# Fitting a minibinder to the helical face of a GAF domain

How does a small protein cover a surface where greasy side chains lie among hydroxyl groups and positive charges? It must shield the former from water without stranding the latter. That is the problem posed by this largely helical site on a GAF domain-containing protein from Pseudoalteromonas.

Target sequence: MGNITNLTIQLSKPTLSVSAKLKIICKAIKQLVPSADRVSLWAFTEQKSEIFCLMCLNEANEFEFGQILKKNQFTPYFDYILQNRILNAGDARTHTVTQCFTDSYFEPLNIHSLLDLIFHYDFVPTGVICCEHTEQAIEWQESDITALQRIASLTTLFFAKDIAEIGLSQSELTAALNQP

Starting minibinder, 93 residues: NVKKLKKAIKKIIDKLDPEERKEFRKALKRRGFDRILEDENPSFRSEFQLLMFLFSFIEDSGLSDDEKEEFYEDLEEILEDLLDEFDDAIRNR

Folding the sequences together gives this model.
Amino acid sequence: MGNITNLTIQLSKPTLSVSAKLKIICKAIKQLVPSADRVSLWAFTEQKSEIFCLMCLNEANEFEFGQILKKNQFTPYFDYILQNRILNAGDARTHTVTQCFTDSYFEPLNIHSLLDLIFHYDFVPTGVICCEHTEQAIEWQESDITALQRIASLTTLFFAKDIAEIGLSQSELTAALNQP
Amino acid sequence: NVKKLKKAIKKIIDKLDPEERKEFRKALKRRGFDRILEDENPSFRSEFQLLMFLFSFIEDSGLSDDEKEEFYEDLEEILEDLLDEFDDAIRNR
Repeated sequence: MGNITNLTIQLSKPTLSVSAKLKIICKAIKQLVPSADRVSLWAFTEQKSEIFCLMCLNEANEFEFGQILKKNQFTPYFDYILQNRILNAGDARTHTVTQCFTDSYFEPLNIHSLLDLIFHYDFVPTGVICCEHTEQAIEWQESDITALQRIASLTTLFFAKDIAEIGLSQSELTAALNQP
Repeated sequence: NVKKLKKAIKKIIDKLDPEERKEFRKALKRRGFDRILEDENPSFRSEFQLLMFLFSFIEDSGLSDDEKEEFYEDLEEILEDLLDEFDDAIRNR
């Protein structure tokens, strides 16, 4: 039984909270993308001027949520992800789209590579799946991209309408994610 | 993928004991999945929700591990086909 089928079965259980489902997705991404030291899911909020971290599985295998990244601080990144579906930044600190993160985001977290897949609902950008590699820059493999594309399809089918509708405000998202 | 889903449902019904079969049919109707099976052009989300229900029901059933694995193989093929069609539809808008 394949990894995508196993993930689908786990997510199909009706008693799981949104928080629990997001954690399951993060774990699956980390298993399928072995170079991902950090894995996170983000929703576009505030009329796409921000992304809100729905869930992050960090390099210490701890779950976090609630971080906000703003377009006015990271403009080249937002301009790109609102118009593209894949951002492959093997050397994220020099990539023209992602180098804006270097001082305030990448350096404190020792991040060197970034692979983002932007998922949509009804042809509108709705969220981001983000994989990050620490310590040194690496080259993302085609299998990494293929795995993220499949996860994005599942995330869209399970959640994208709910994320787009529930994530109208940061307070509503925080309340939903704090439910066990 | 409606034809494959109908075939899978028939196979499941044939293997379930009478009590599980009754519960399975009740759950299908209660969730409106019988309407999806009659729809000539169901949405990706509705086919996906039916498929997720089938996975969940098989997992929780009293079927043997060998019987469950056979159904998982059938359902896995349907899932992969559905995801391929969904991805193609997104790419083509």

All structures and binding changes here are computed, not measured in a laboratory. The binder meets the target mainly through its helices 4 and 5. Each round mutates the working design, the best binder so far.

## Round 1: F55Y and R91L

Binder Phe55, in helix 4, rests on target Thr5, Thr8 and Ile9, while Arg91, in helix 5, has no regular partner. With both mutations present, the predicted hold stays about the same.

Tyr55 keeps those neighbours and Leu91 reaches target Arg85. The added hydroxyl seems tolerated, but neither mutation is kept.

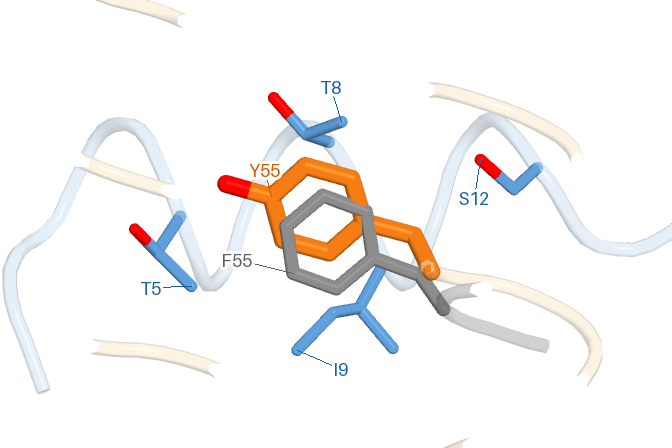
F55Y, with the old side chain gray, the new one orange, and target Thr5, Thr8, Ile9 and Ser12 blue. In every panel, a dashed line is a polar contact in that particular model; only those that persist from model to model count as bonds in the text.

## Round 2: L79H and I90V

In binder helix 5, Leu79 touches target Thr8, and Ile90 grazes target Arg85 and Phe123. Built from the working design, this variant is predicted to be the stronger binder.

His79 lies against target Ile4 and Thr8 and hydrogen-bonds to the latter, whereas Val90 only brushes target Arg85. Satisfying the threonine's hydroxyl plausibly helps, though neither mutation is tested alone. Both carry forward.

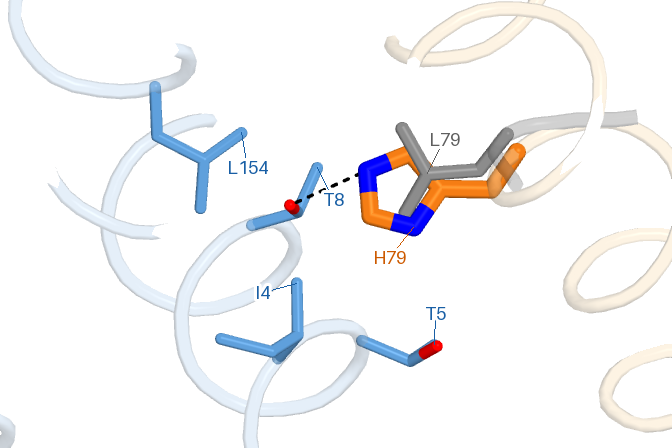
L79H beside target Ile4, Thr5, Thr8 and Leu154.

## Round 3: E80D and R93N

Binder Glu80, in helix 5, forms a salt bridge with target Arg150, and the binder's terminal Arg93 leans on target Phe123. Once the mutations are introduced, the modelled interaction persists essentially unaltered.

Asp80 trades the bridge for a backbone hydrogen bond to that arginine, and Asn93 still meets target Phe123. This bridge may therefore be dispensable. The working design stands.

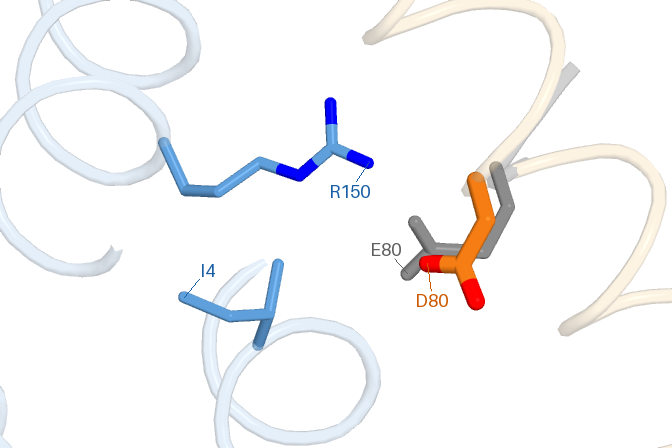
E80D beside target Ile4 and Arg150.

## Round 4: F48M and E80P

Binder Phe48, in helix 4, covers target Leu157 and Phe158, while Glu80 pairs with target Arg150. Judged against the working design, the variant's predicted hold is far looser.

No reliable bound arrangement emerges. Proline probably disrupts helix 5, and losing the aromatic ring may add to the cost. Both are discarded.

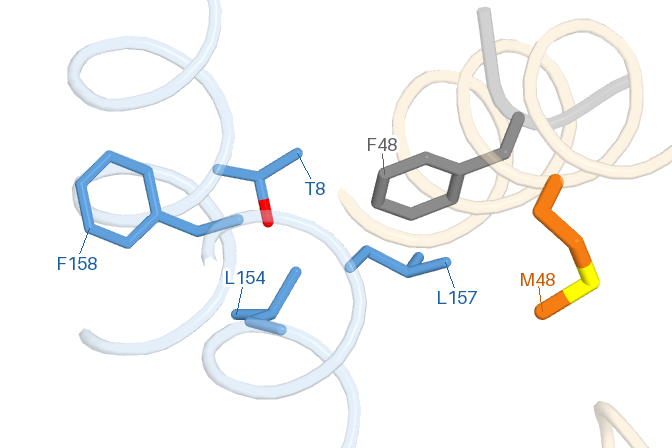
F48M with target Thr8, Leu154, Leu157 and Phe158.

## Round 5: S56G and D60E

Neither Ser56 nor Asp60, in binder helix 4, consistently touches the target. Carrying these mutations, the binder is expected to bind better than the working design.

Gly56 skims target Ser12, and Glu60 skims target Pro14. Binder Phe48 gains target Thr8 and Leu154, while binder Phe44 draws back from target Leu157. The helix may settle differently, since the direct contacts explain little. Both mutations are kept.

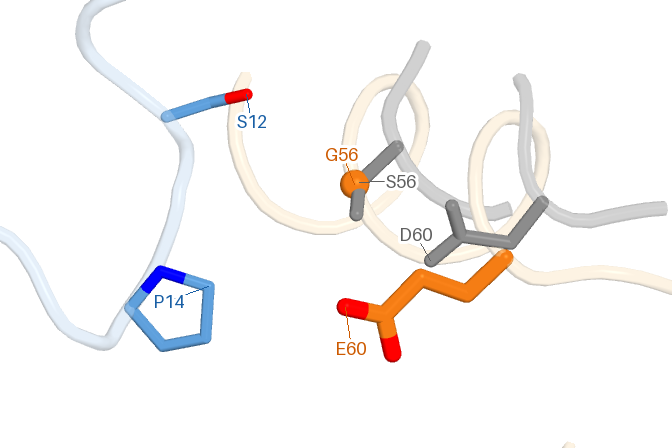
S56G and D60E near target Ser12 and Pro14.

## Round 6: F55W and R91K

Binder Phe55 sits on target Thr5, Thr8 and Ile9, and Arg91 still lacks a partner. Placing this pair in the binder weakens predicted binding.

Trp55 exchanges target Thr8 for Met1, and Lys91 finds no lasting contact. Binder Phe48 loses target Thr8 and Leu154, suggesting that the larger ring shifts the docking. Neither is retained.

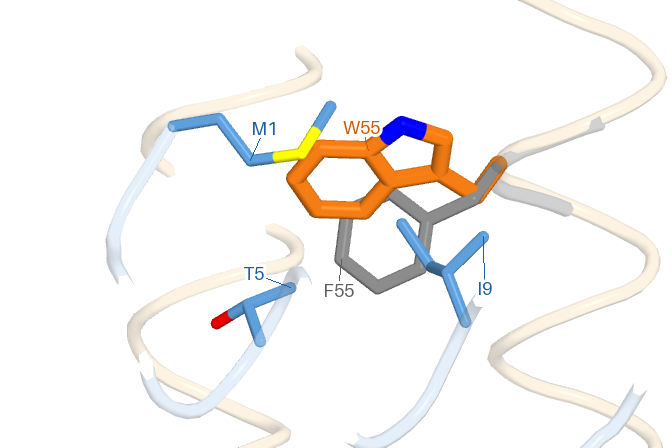
F55W near target Met1, Thr5 and Ile9, with the old binder laid onto the new pose.

## Round 7: H79W and L83T

Binder His79 touches target Ile4, Thr5 and Thr8, hydrogen-bonding to the last. One turn along, Leu83 lies on target Arg150 and Leu154. With both mutations present, the hold is predicted to loosen sharply.

The computed complex is too uncertain to interpret. Tryptophan may crowd the threonines, while Thr83 offers less hydrophobic surface and suits a helix poorly. The working design stays.

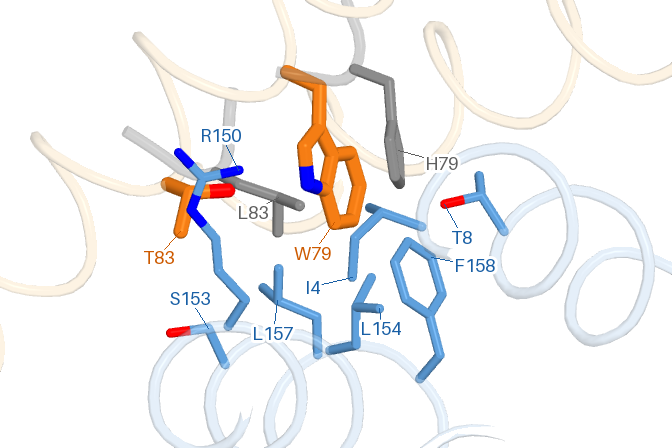
H79W and L83T with target residues including Ile4, Thr8, Arg150 and Leu154.

## Round 8: F55L and E80Q

Binder Phe55 spans target Thr5, Thr8 and Ile9, and Glu80 bridges to target Arg150. Made from the working design, this variant is much the weaker binder in the prediction.

It finds no dependable placement. Leucine may cover too little of the patch, but the simultaneous loss of charge prevents assigning blame. Both are dropped.

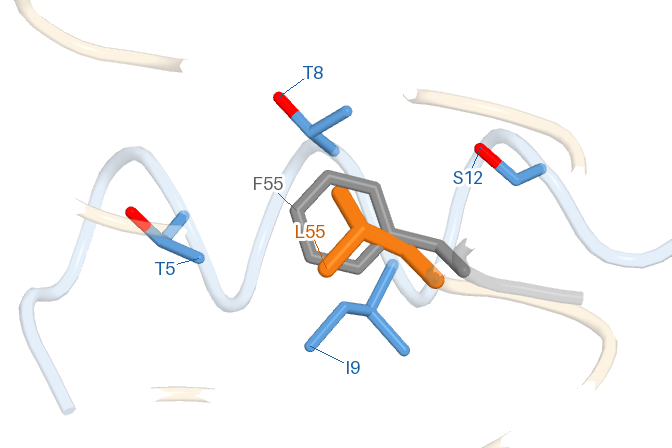
F55L with target Thr5, Thr8, Ile9 and Ser12.

## Round 9: F44Y and E80A

Binder Phe44, in helix 4, just reaches target Leu157, while Glu80 engages target Arg150. Once these mutations are introduced, the computed interaction weakens.

Tyr44 has no stable partner, and Ala80 only grazes the arginine. Thinner contact at both sites may contribute, although round 3 argues against blaming the salt bridge alone. Neither carries forward.

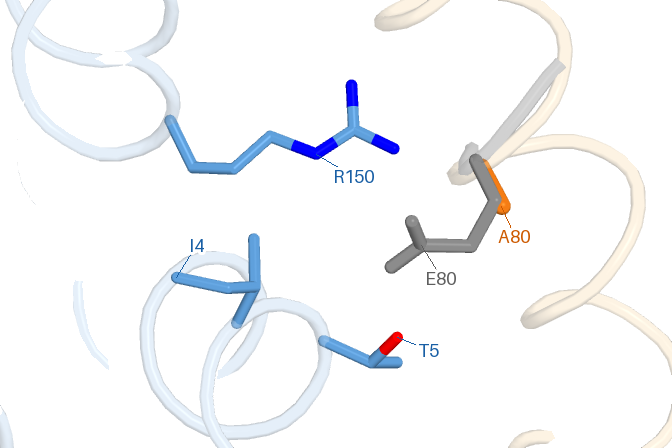
E80A beside target Ile4, Thr5 and Arg150.

## Round 10: F48M, E60D and F86H

Binder Phe48 nestles among target Thr8, Leu154, Leu157 and Phe158, and Glu60 brushes target Pro14. Phe86, in binder helix 5, covers target Ser153, Thr156 and Leu157. Compared with the working design, the variant's modelled hold is looser.

Met48 retains only target Leu157, His86 only target Ser153, and Asp60 no regular contact. Reduced hydrophobic burial is the likely cost, and all three are set aside.

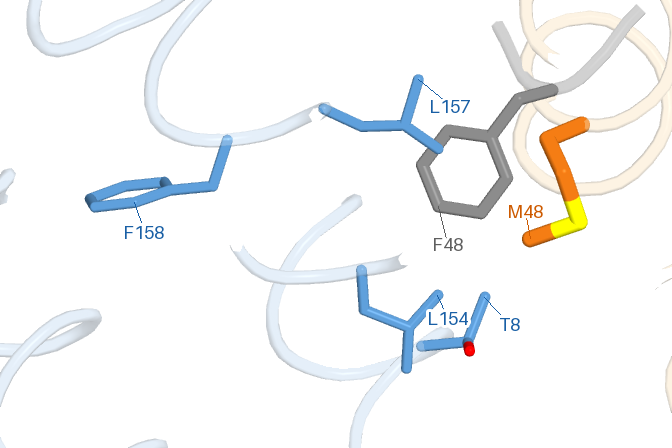
F48M against target Thr8, Leu154, Leu157 and Phe158.

## Round 11: F44K and E80W

Binder Phe44 skims target Leu157, and Glu80 pairs with target Arg150. Carrying both mutations, the binder is predicted to bind worse than the working design.

Lys44 settles on nothing, while Trp80 meets target Ile4 and Arg150. Binder Phe48, Leu83 and Phe86 all lose some packing, so the added bulk may displace useful contacts. The variant is rejected.

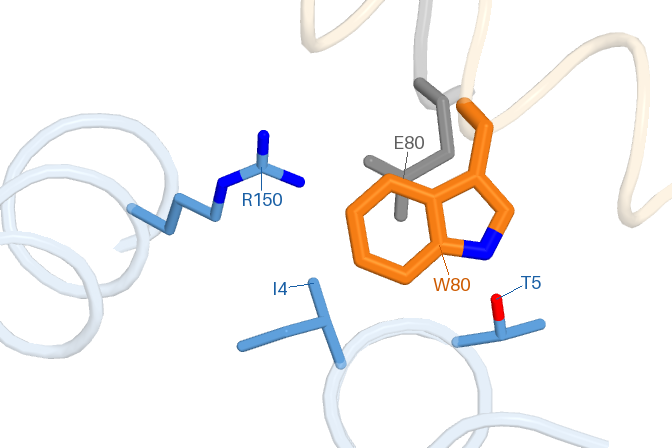
E80W beside target Ile4, Thr5 and Arg150.

## Round 12: M52K and D87E

Met52, in binder helix 4, touches target Phe158. Asp87, in helix 5, forms a salt bridge with target Arg150 and a hydrogen bond with target Ser153. Together, these mutations strengthen predicted binding.

Lys52 preserves the phenylalanine contact, presumably through its hydrocarbon stem. Glu87 keeps both polar bonds and also presses against the serine. Binder Glu59 gains target Lys13, and binder Phe44 regains target Leu157. Glutamate's longer reach may help, though its effect is not isolated. Both are adopted.

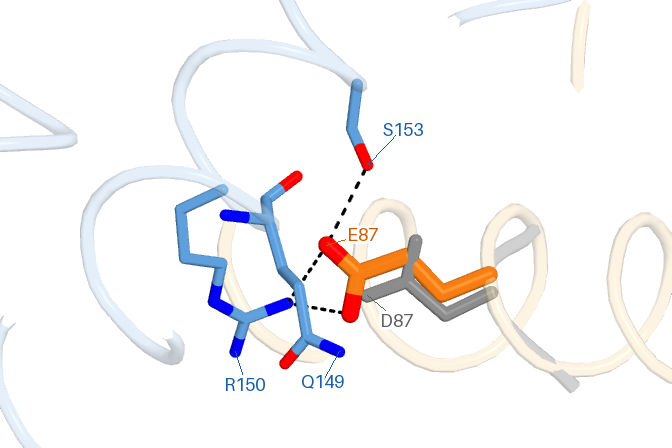
D87E beside target Gln149, Arg150 and Ser153.

## Round 13: K52W and E76I

Binder Lys52 adjoins target Phe158. Glu76, in binder helix 5, touches target Met1 and hydrogen-bonds to the target's Thr5 and Gly2 backbone. Provided both mutations are present, the hold is expected to loosen greatly.

No trustworthy complex results. Isoleucine's side chain cannot make those hydrogen bonds, and tryptophan may not fit, so either could be responsible. Neither is kept.

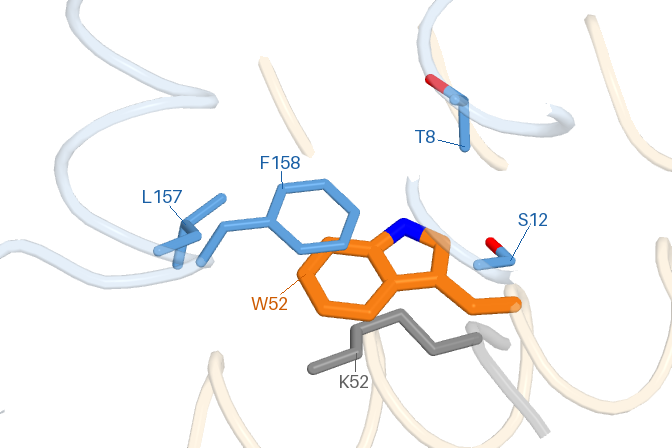
K52W with target Thr8, Ser12, Leu157 and Phe158.

## Round 14: F44A and E60W

Binder Phe44 now rests on target Leu157, and Glu60 grazes target Pro14. Built from the working design, the variant is predicted to be neither stronger nor weaker.

Ala44 loses its contact, while Trp60 lies on the proline and binder Arg45 and Gln49 engage target Leu157. Gains may offset losses, or both positions may matter little. The working design is unchanged.

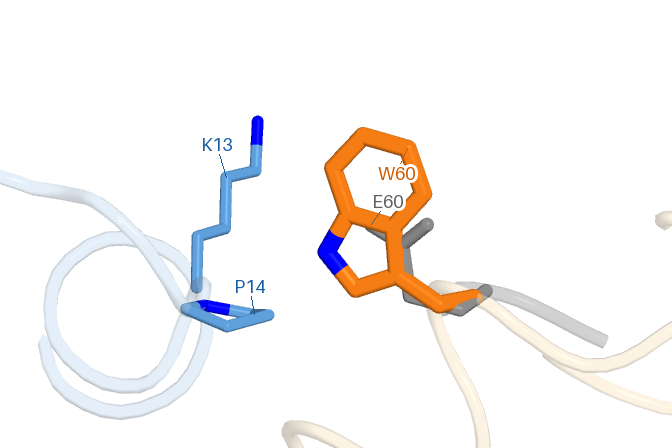
E60W near target Lys13 and Pro14.

## Round 15: L54I, E80N and R93H

Leu54, in binder helix 4, has no regular target partner, and Glu80 bridges to target Arg150. Binder Arg93 touches target Phe123 but lies near the similarly charged target Arg85. Once all three mutations are introduced, the modelled interaction strengthens.

Ile54 stays off the interface, Asn80 merely brushes target Thr5 and Arg150, and His93 keeps target Phe123. Relief of charge repulsion is possible, but round 3 also removes that charge without a net gain, so the contacts leave the cause unsettled. All three are kept.

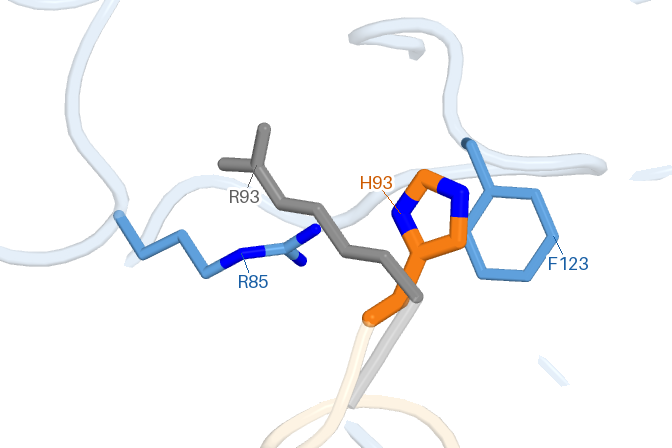
R93H beside target Arg85 and Phe123.

## What the target wants

The best design combines M52K, L54I, S56G, D60E, L79H, E80N, D87E, I90V and R93H. It is predicted to bind far better than the start, with a confidently modelled interface.

Final sequence: NVKKLKKAIKKIIDKLDPEERKEFRKALKRRGFDRILEDENPSFRSEFQLLKFIFGFIEESGLSDDEKEEFYEDLEEIHNDLLDEFEDAVRNH

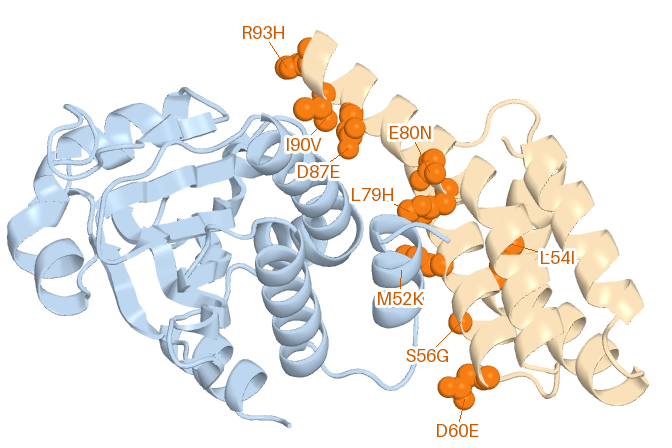
The final complex, with the target pale blue, the binder pale orange and side chains that differ from the start as orange spheres.

The predictions favor a hydrophobic core on the binder: Phe48, Leu83 and Phe86 over the target's stretch from Leu154 to Phe158, and Phe55 and Tyr72 against target Ile9. Position 55 appears to suit a ring the size of phenylalanine or tyrosine.

Around that core, they favor matched polar groups. Binder Glu76 and His79 hydrogen-bond to the target's N-terminal threonines, while binder Asp84 and Glu87 pair with target Arg150. Binder position 80 need not be acidic, position 52 accepts lysine, and positions 44 and 60 allow some variety.

Because mutations come in groups, the cautions are inferences. The predictions disfavor variants that strip the phenyl rings from binder positions 48, 55 or 86, shrink Leu83, remove the hydrogen bonds of Glu76, put proline in helix 5, or force tryptophan into positions 52, 55, 79 or 80.